Engineer: A proline in a short loop between two helices marks the site on our target, a stress-response A/B barrel domain-containing protein from the Terrabacteria group.

The target sequence is: MSGVTHVVLVQWNADGDRSAEADSLAREHLTKIEGVLSVQSGASVSTEGKEGDFDWMLVVEFRDRESLAAYLPHPSHEPVGQFIGAGSQHVVVFDIDQS

The starting minibinder, 89 residues long, is: SEEEERELRRRMHQYRMERMDAEIEEYRELIADPGSDLSKTENDIRGSIWESGYIVERTNVPDEYKEQMRELIDEFEELLREVREILNQ

How do they meet?

Analyst: All structures and binding changes here are computed, and only experiments could confirm them. On binder helix 1, M12 and Y15 lie against target P75, R16 hydrogen-bonds to the backbone of L72, P73 and H74, and R19 forms a salt bridge with E78. Binder helix 2 runs from target A86 back to L72 and P73.

Engineer: What does T59A do, in the binder loop after helix 2?

Analyst: It gives a better predicted binder and becomes the parent sequence. Threonine touches target L72 and P73, while alanine keeps only P73. Binder W50 also gains contact with target G81, and R16 loses its hydrogen bond to P73. The smaller side chain may let the binder settle more comfortably beside the proline.

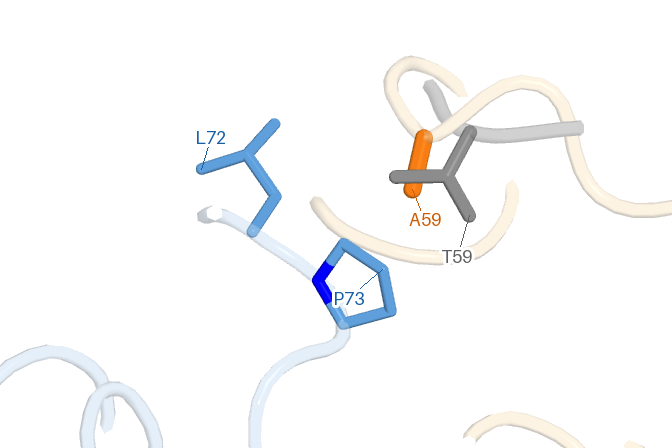
T59A beside target L72 and P73, with the old side chain gray, the new one orange and target residues blue. Here and below, any dashes link polar atoms that lie close in one sampled model; the text follows the consensus of the predictions, so the two can differ.

Engineer: And R46K with W50F, both on helix 2?

Analyst: Computed binding goes up, and both are kept. R46 has a salt bridge to target D15 and a hydrogen bond to the A86 backbone, but sits near the target's positive R18. Lysine only grazes N13, G85 and A86. F50 retains tryptophan's contacts with target G85 and V91 and trades G81 for I84. Either less repulsion or a better-fitting ring could be responsible.

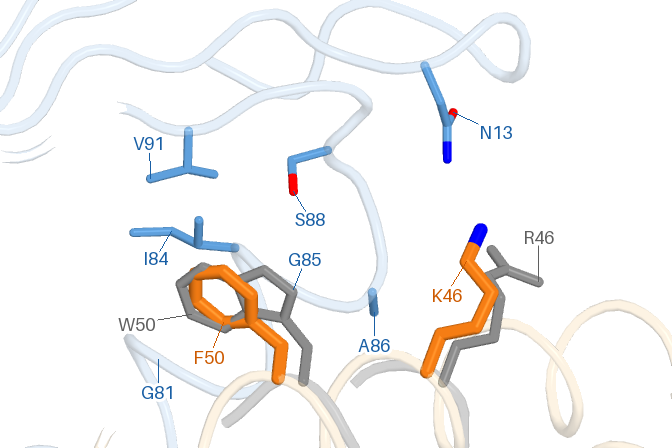
W50F and R46K with target N13, I84, G85, A86 and V91.

Engineer: What about R58Y, at the end of helix 2?

Analyst: Computed binding is about level, so the parent sequence stays. Arginine rests against target L72, which tyrosine hardly reaches. Binder R16 gains a salt bridge to target E78, with no evident net benefit.

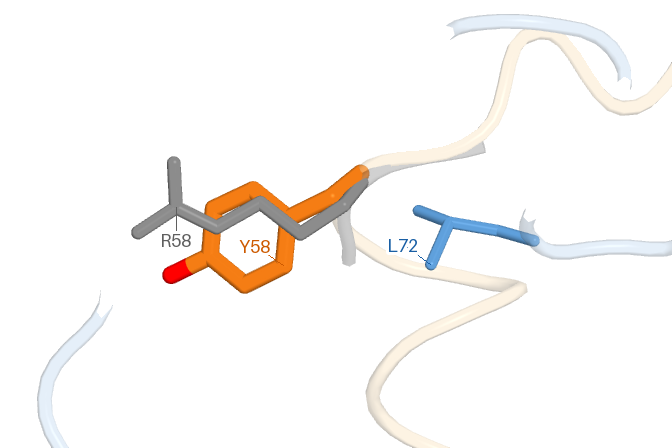
R58Y next to target L72.

Engineer: How does the mutant with Y15I, N43R and G47Q fare?

Analyst: It is a far poorer predicted binder and is dropped. In the parent sequence, Y15 touches target P75, N43 hydrogen-bonds to D15 and touches A86, and G47 skims G81, Q82, G85 and A86. The mutant cannot be placed reliably on the target, so its contacts offer no explanation.

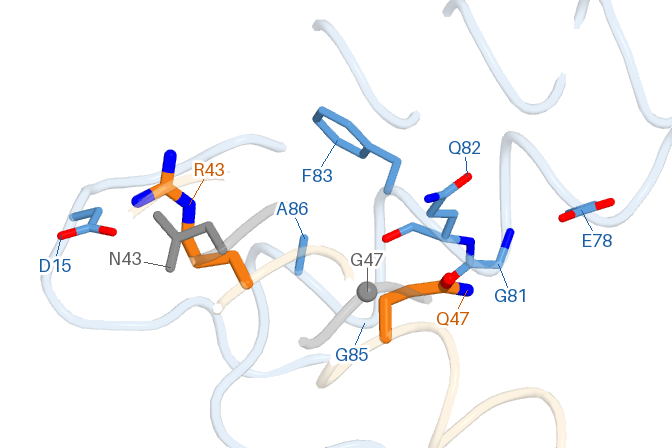
G47Q and N43R near target D15, G81, Q82, G85 and A86.

Engineer: And G47Q paired with K46A?

Analyst: Computed binding goes down sharply, and neither is kept. K46 and G47 both lie lightly against target G85 and A86, and again the mutant has no trustworthy bound arrangement. The shared G47Q suggests that helix 2 passes too close to the target here to fit glutamine, although that mutation is not isolated.

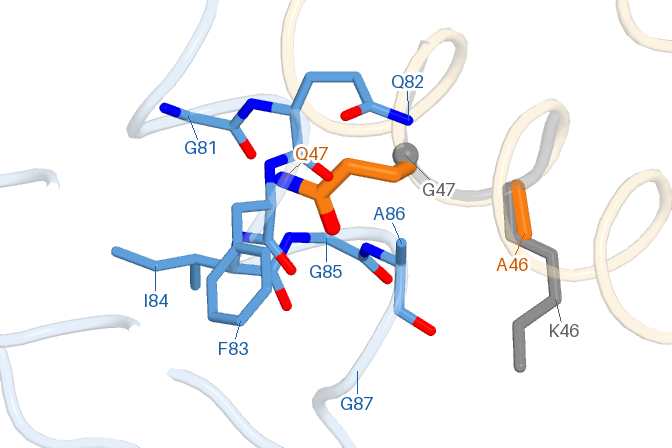
G47Q and K46A laid onto the earlier design's pose, with target G81 through G87.

Engineer: What happens with Y15M on helix 1 and N43A on helix 2?

Analyst: The pair is expected to enhance affinity and joins the parent sequence. Methionine has less contact with target P75 than tyrosine, and alanine gives up the hydrogen bond to D15 while staying against A86. Meanwhile, binder I55 and A59 gain contact with target L72. Better seating of helix 2 may be the benefit, but neither mutation can be credited alone.

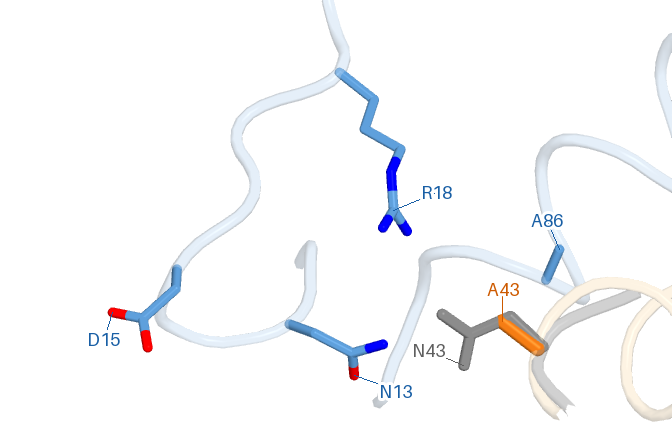
N43A with target N13, D15, R18 and A86.

Engineer: What comes of R16S, E23D and R58E together?

Analyst: They make a poorer predicted binder, so the parent sequence stands. R16 hydrogen-bonds to the target backbone from L72 to H74, whereas the short serine merely brushes P73. D23 remains near the like charge of target E78, and position 58 only grazes L72 either way. Leaving that backbone without a replacement partner may hurt, as may the loss of binder I55 and A59 packing against L72.

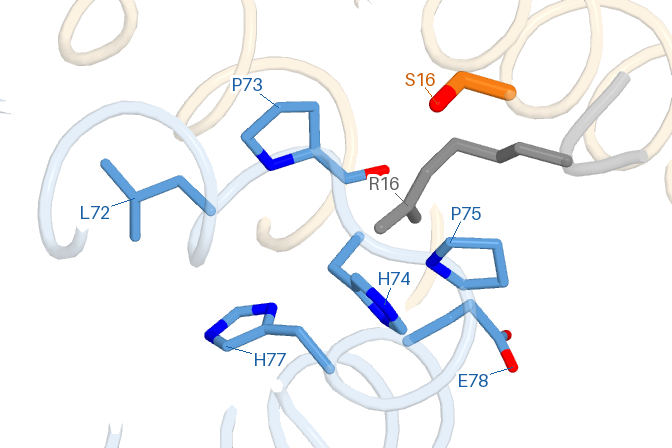
R16S facing target L72, P73, H74 and E78.

Engineer: How about A43G with A59T?

Analyst: These are expected to reduce affinity greatly and are discarded. Glycine loses most of alanine's contact with target A86. Threonine still touches L72 and P73, but binder R16 loses its hydrogen bonds to L72 and H74. Glycine may loosen helix 2, and a cost from threonine would agree with the T59A result.

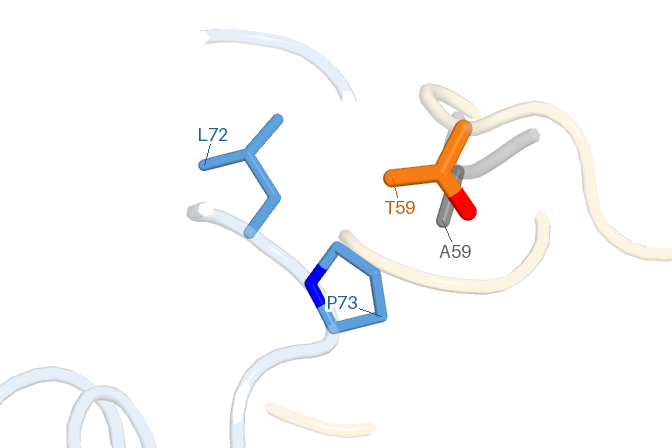
A59T beside target L72 and P73.

Engineer: What does E51Y do, in the middle of helix 2?

Analyst: Computed binding goes down, and the parent sequence is unchanged. Glutamate hydrogen-bonds to target H77 and lies against E78, G81 and Q82. Tyrosine bonds instead to the L72 backbone and contacts H77, E78 and G81. Binder R16 loses its bonds to L72 and H74, so the ring may compete with it without repaying the loss in this setting.

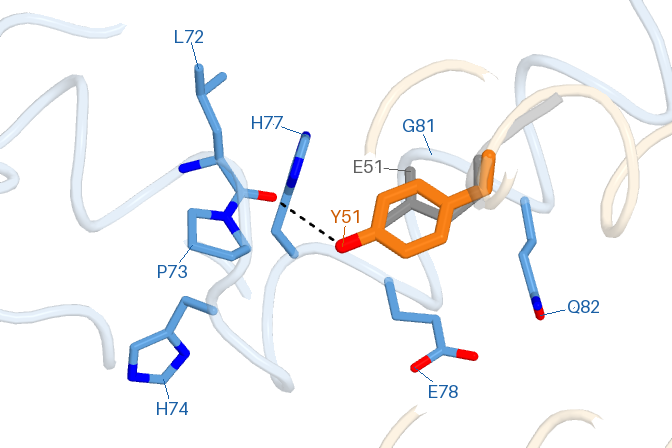
E51Y among target L72, H74, H77, E78, G81 and Q82.

Engineer: And M12Y on helix 1 with Y54M on helix 2?

Analyst: This mutant is a better predicted binder and becomes the parent sequence. Y12 keeps methionine's contacts with target H74 and P75 and adds a hydrogen bond to H74. M54 touches L72 more lightly than tyrosine does, and binder I55 and A59 lose contact there too. A polar ring plausibly suits the histidine and proline, though the two mutations are not separated.

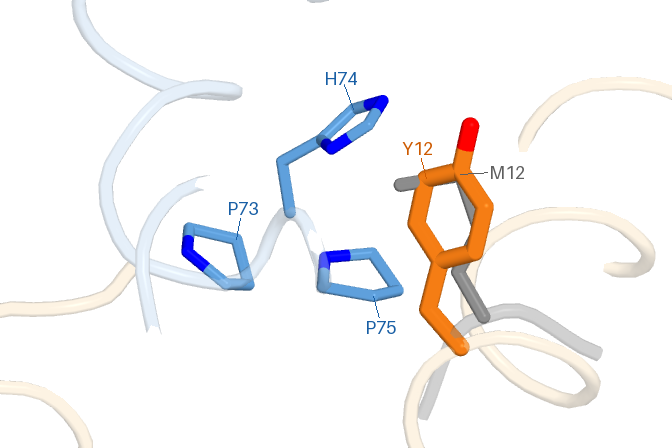
M12Y against target P73, H74 and P75.

Engineer: What is the result of combining E5M, H13I and E51Y?

Analyst: Computed binding goes up, and all three carry forward. On helix 1, E5 and H13 have no consistent target contact, but M5 reaches target E34, E66 and A70, and I13 meets P73. Binder R6 and R9 now engage E66, the latter through a salt bridge. Y51 exchanges glutamate's hydrogen bond to H77 for bonds to the L72 and H74 backbone, which R16 again gives up. Since E51Y alone is unfavorable in the earlier parent sequence, either its surroundings now suit it or the broader helix 1 contact outweighs its cost.

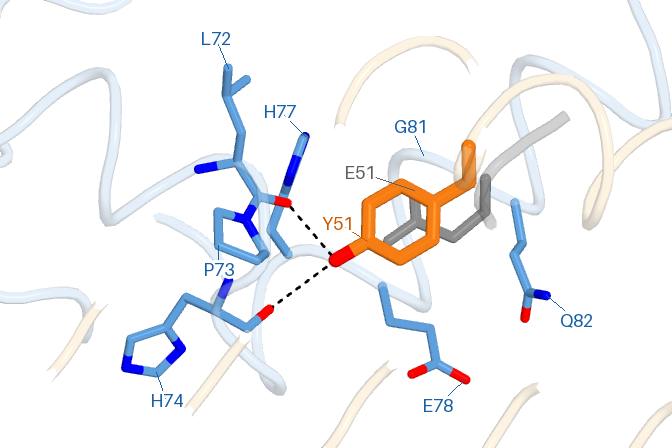
E51Y with target L72, P73, H74, H77, E78, G81 and Q82.

Engineer: Where do Y51Q and M54Y lead?

Analyst: To a far poorer predicted binder, which is set aside. Glutamine hydrogen-bonds to target L72 and H77 but lacks tyrosine's bond to H74 and its packing against H77 and Q82. M54 rests on L72 in this parent sequence, while Y54 only skims L72 and V93. Helix 1 also sheds contacts with target E34 and E66, suggesting that the two helices' fits are linked.

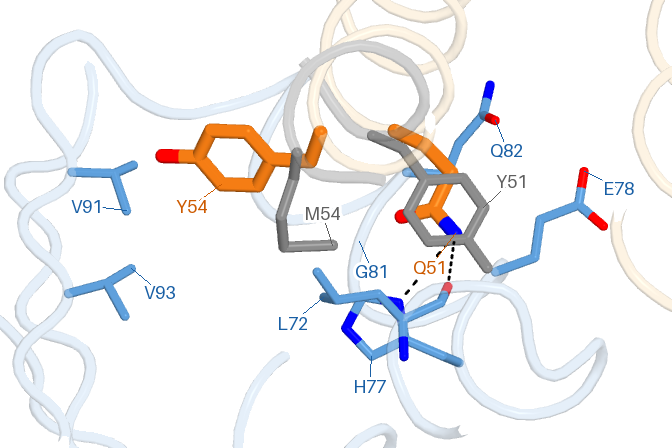
Y51Q and M54Y with target L72, H77, E78, Q82 and V93.

Engineer: What about D21E on helix 1 and D44N on helix 2?

Analyst: Expected affinity is essentially unchanged, and neither is adopted. Position 21 has no lasting target contact in either form, and position 44 swaps a glancing contact with target A86 for one with Q82. Both seem peripheral.

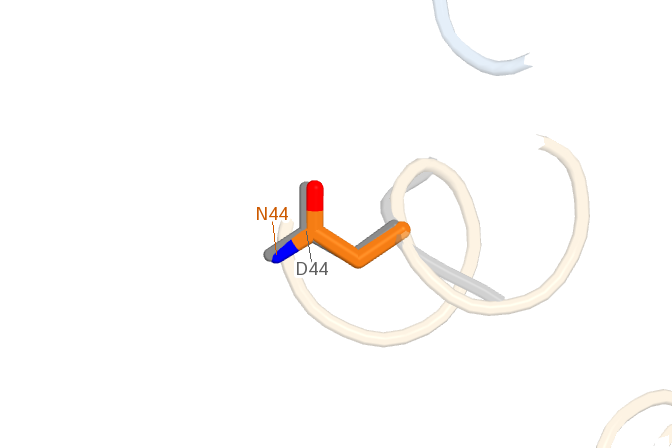
D44N, with no target residue close enough to be drawn.

Engineer: How do M5E and Y12L on helix 1 perform?

Analyst: They are expected to reduce affinity, so M5 and Y12 stay. Glutamate loses methionine's contacts with target E34 and A70 and brings a negative charge close to E66. Leucine touches A70 and P73, where tyrosine covers P73, H74 and P75. Binder R6 and R9 also lose packing against E66. Repulsion and reduced coverage could both contribute.

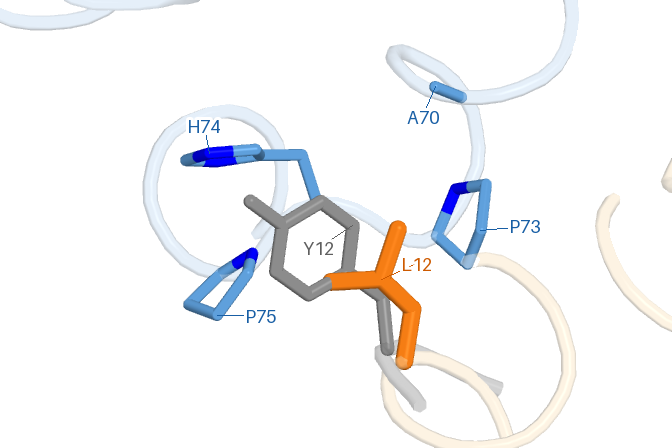
Y12L near target A70, P73, H74 and P75.

Engineer: And E2R, near the start of helix 1?

Analyst: Computed binding holds about steady, so E2 remains. Glutamate grazes target E66, and arginine is just as tenuous against M1, D64 and E66. Opposite charges may offer little at this edge, and binder R9 loses its packing against E66.

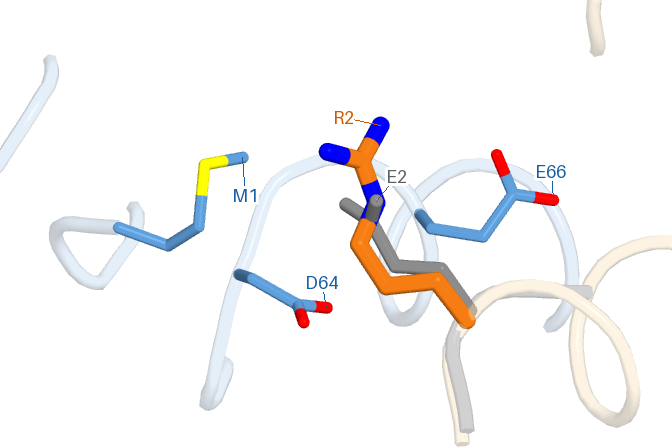
E2R near target M1, D64 and E66.

Engineer: What if E2R comes with E64D, on binder helix 3?

Analyst: The mutant is a comparable predicted binder and is not retained. R2 now lies against target E66, which E2 only brushes, but binder R9 again loses that packing, perhaps an even trade. Binder position 64 has no steady contact with either side chain.

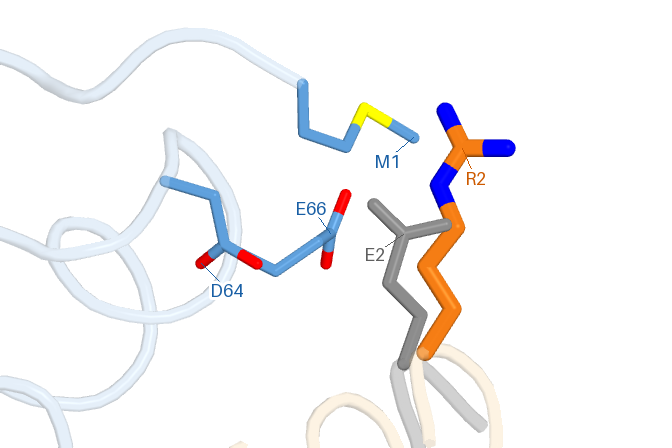
E2R in the double mutant, with target M1, D64 and E66.

Engineer: Which design comes out best overall?

Analyst: The one carrying E5M, M12Y, H13I, Y15M, N43A, R46K, W50F, E51Y, Y54M and T59A. It is a far better predicted binder than the start, with a confidently modelled interface.

Its sequence is: SEEEMRELRRRYIQMRMERMDAEIEEYRELIADPGSDLSKTEADIKGSIFYSGMIVERANVPDEYKEQMRELIDEFEELLREVREILNQ

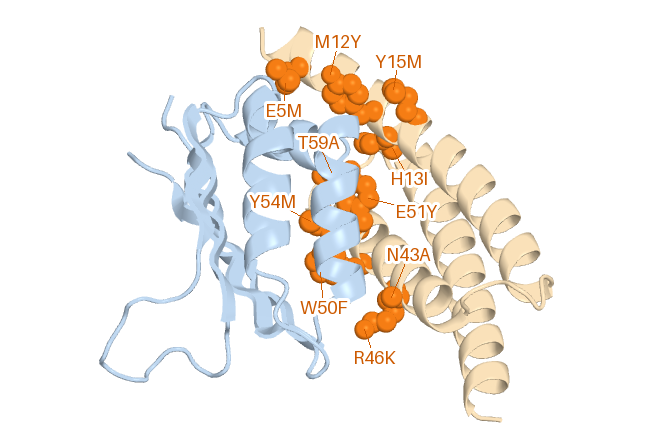
The whole final complex, with the target pale blue, the binder pale orange and side chains that differ from the start as orange spheres.

Engineer: So what does this target want from a binder?

Analyst: The predictions favor covering target L72 through P75 with nonpolar and aromatic side chains while giving its backbone a hydrogen-bond donor. Binder Y12, I13, M54 and I55 supply the cover, and Y51 takes over from R16 as donor, though it is favored only alongside other mutations. On the flanks, binder M5 lies against target A70, and F50 against I84, G85 and V91. Arginines meet the target's acids, R9 at E66, and R16 and R19 at E78. Small residues appear to suit binder positions 43, 47 and 59: alanine, glycine and alanine respectively.

The predictions disfavor threonine at 59 and mutants containing glutamine at 47, glycine at 43, serine at 16, glutamate at 5 with leucine at 12, or glutamine at 51 with tyrosine at 54. Most of these preferences come from combined mutations, so they are best applied as combinations.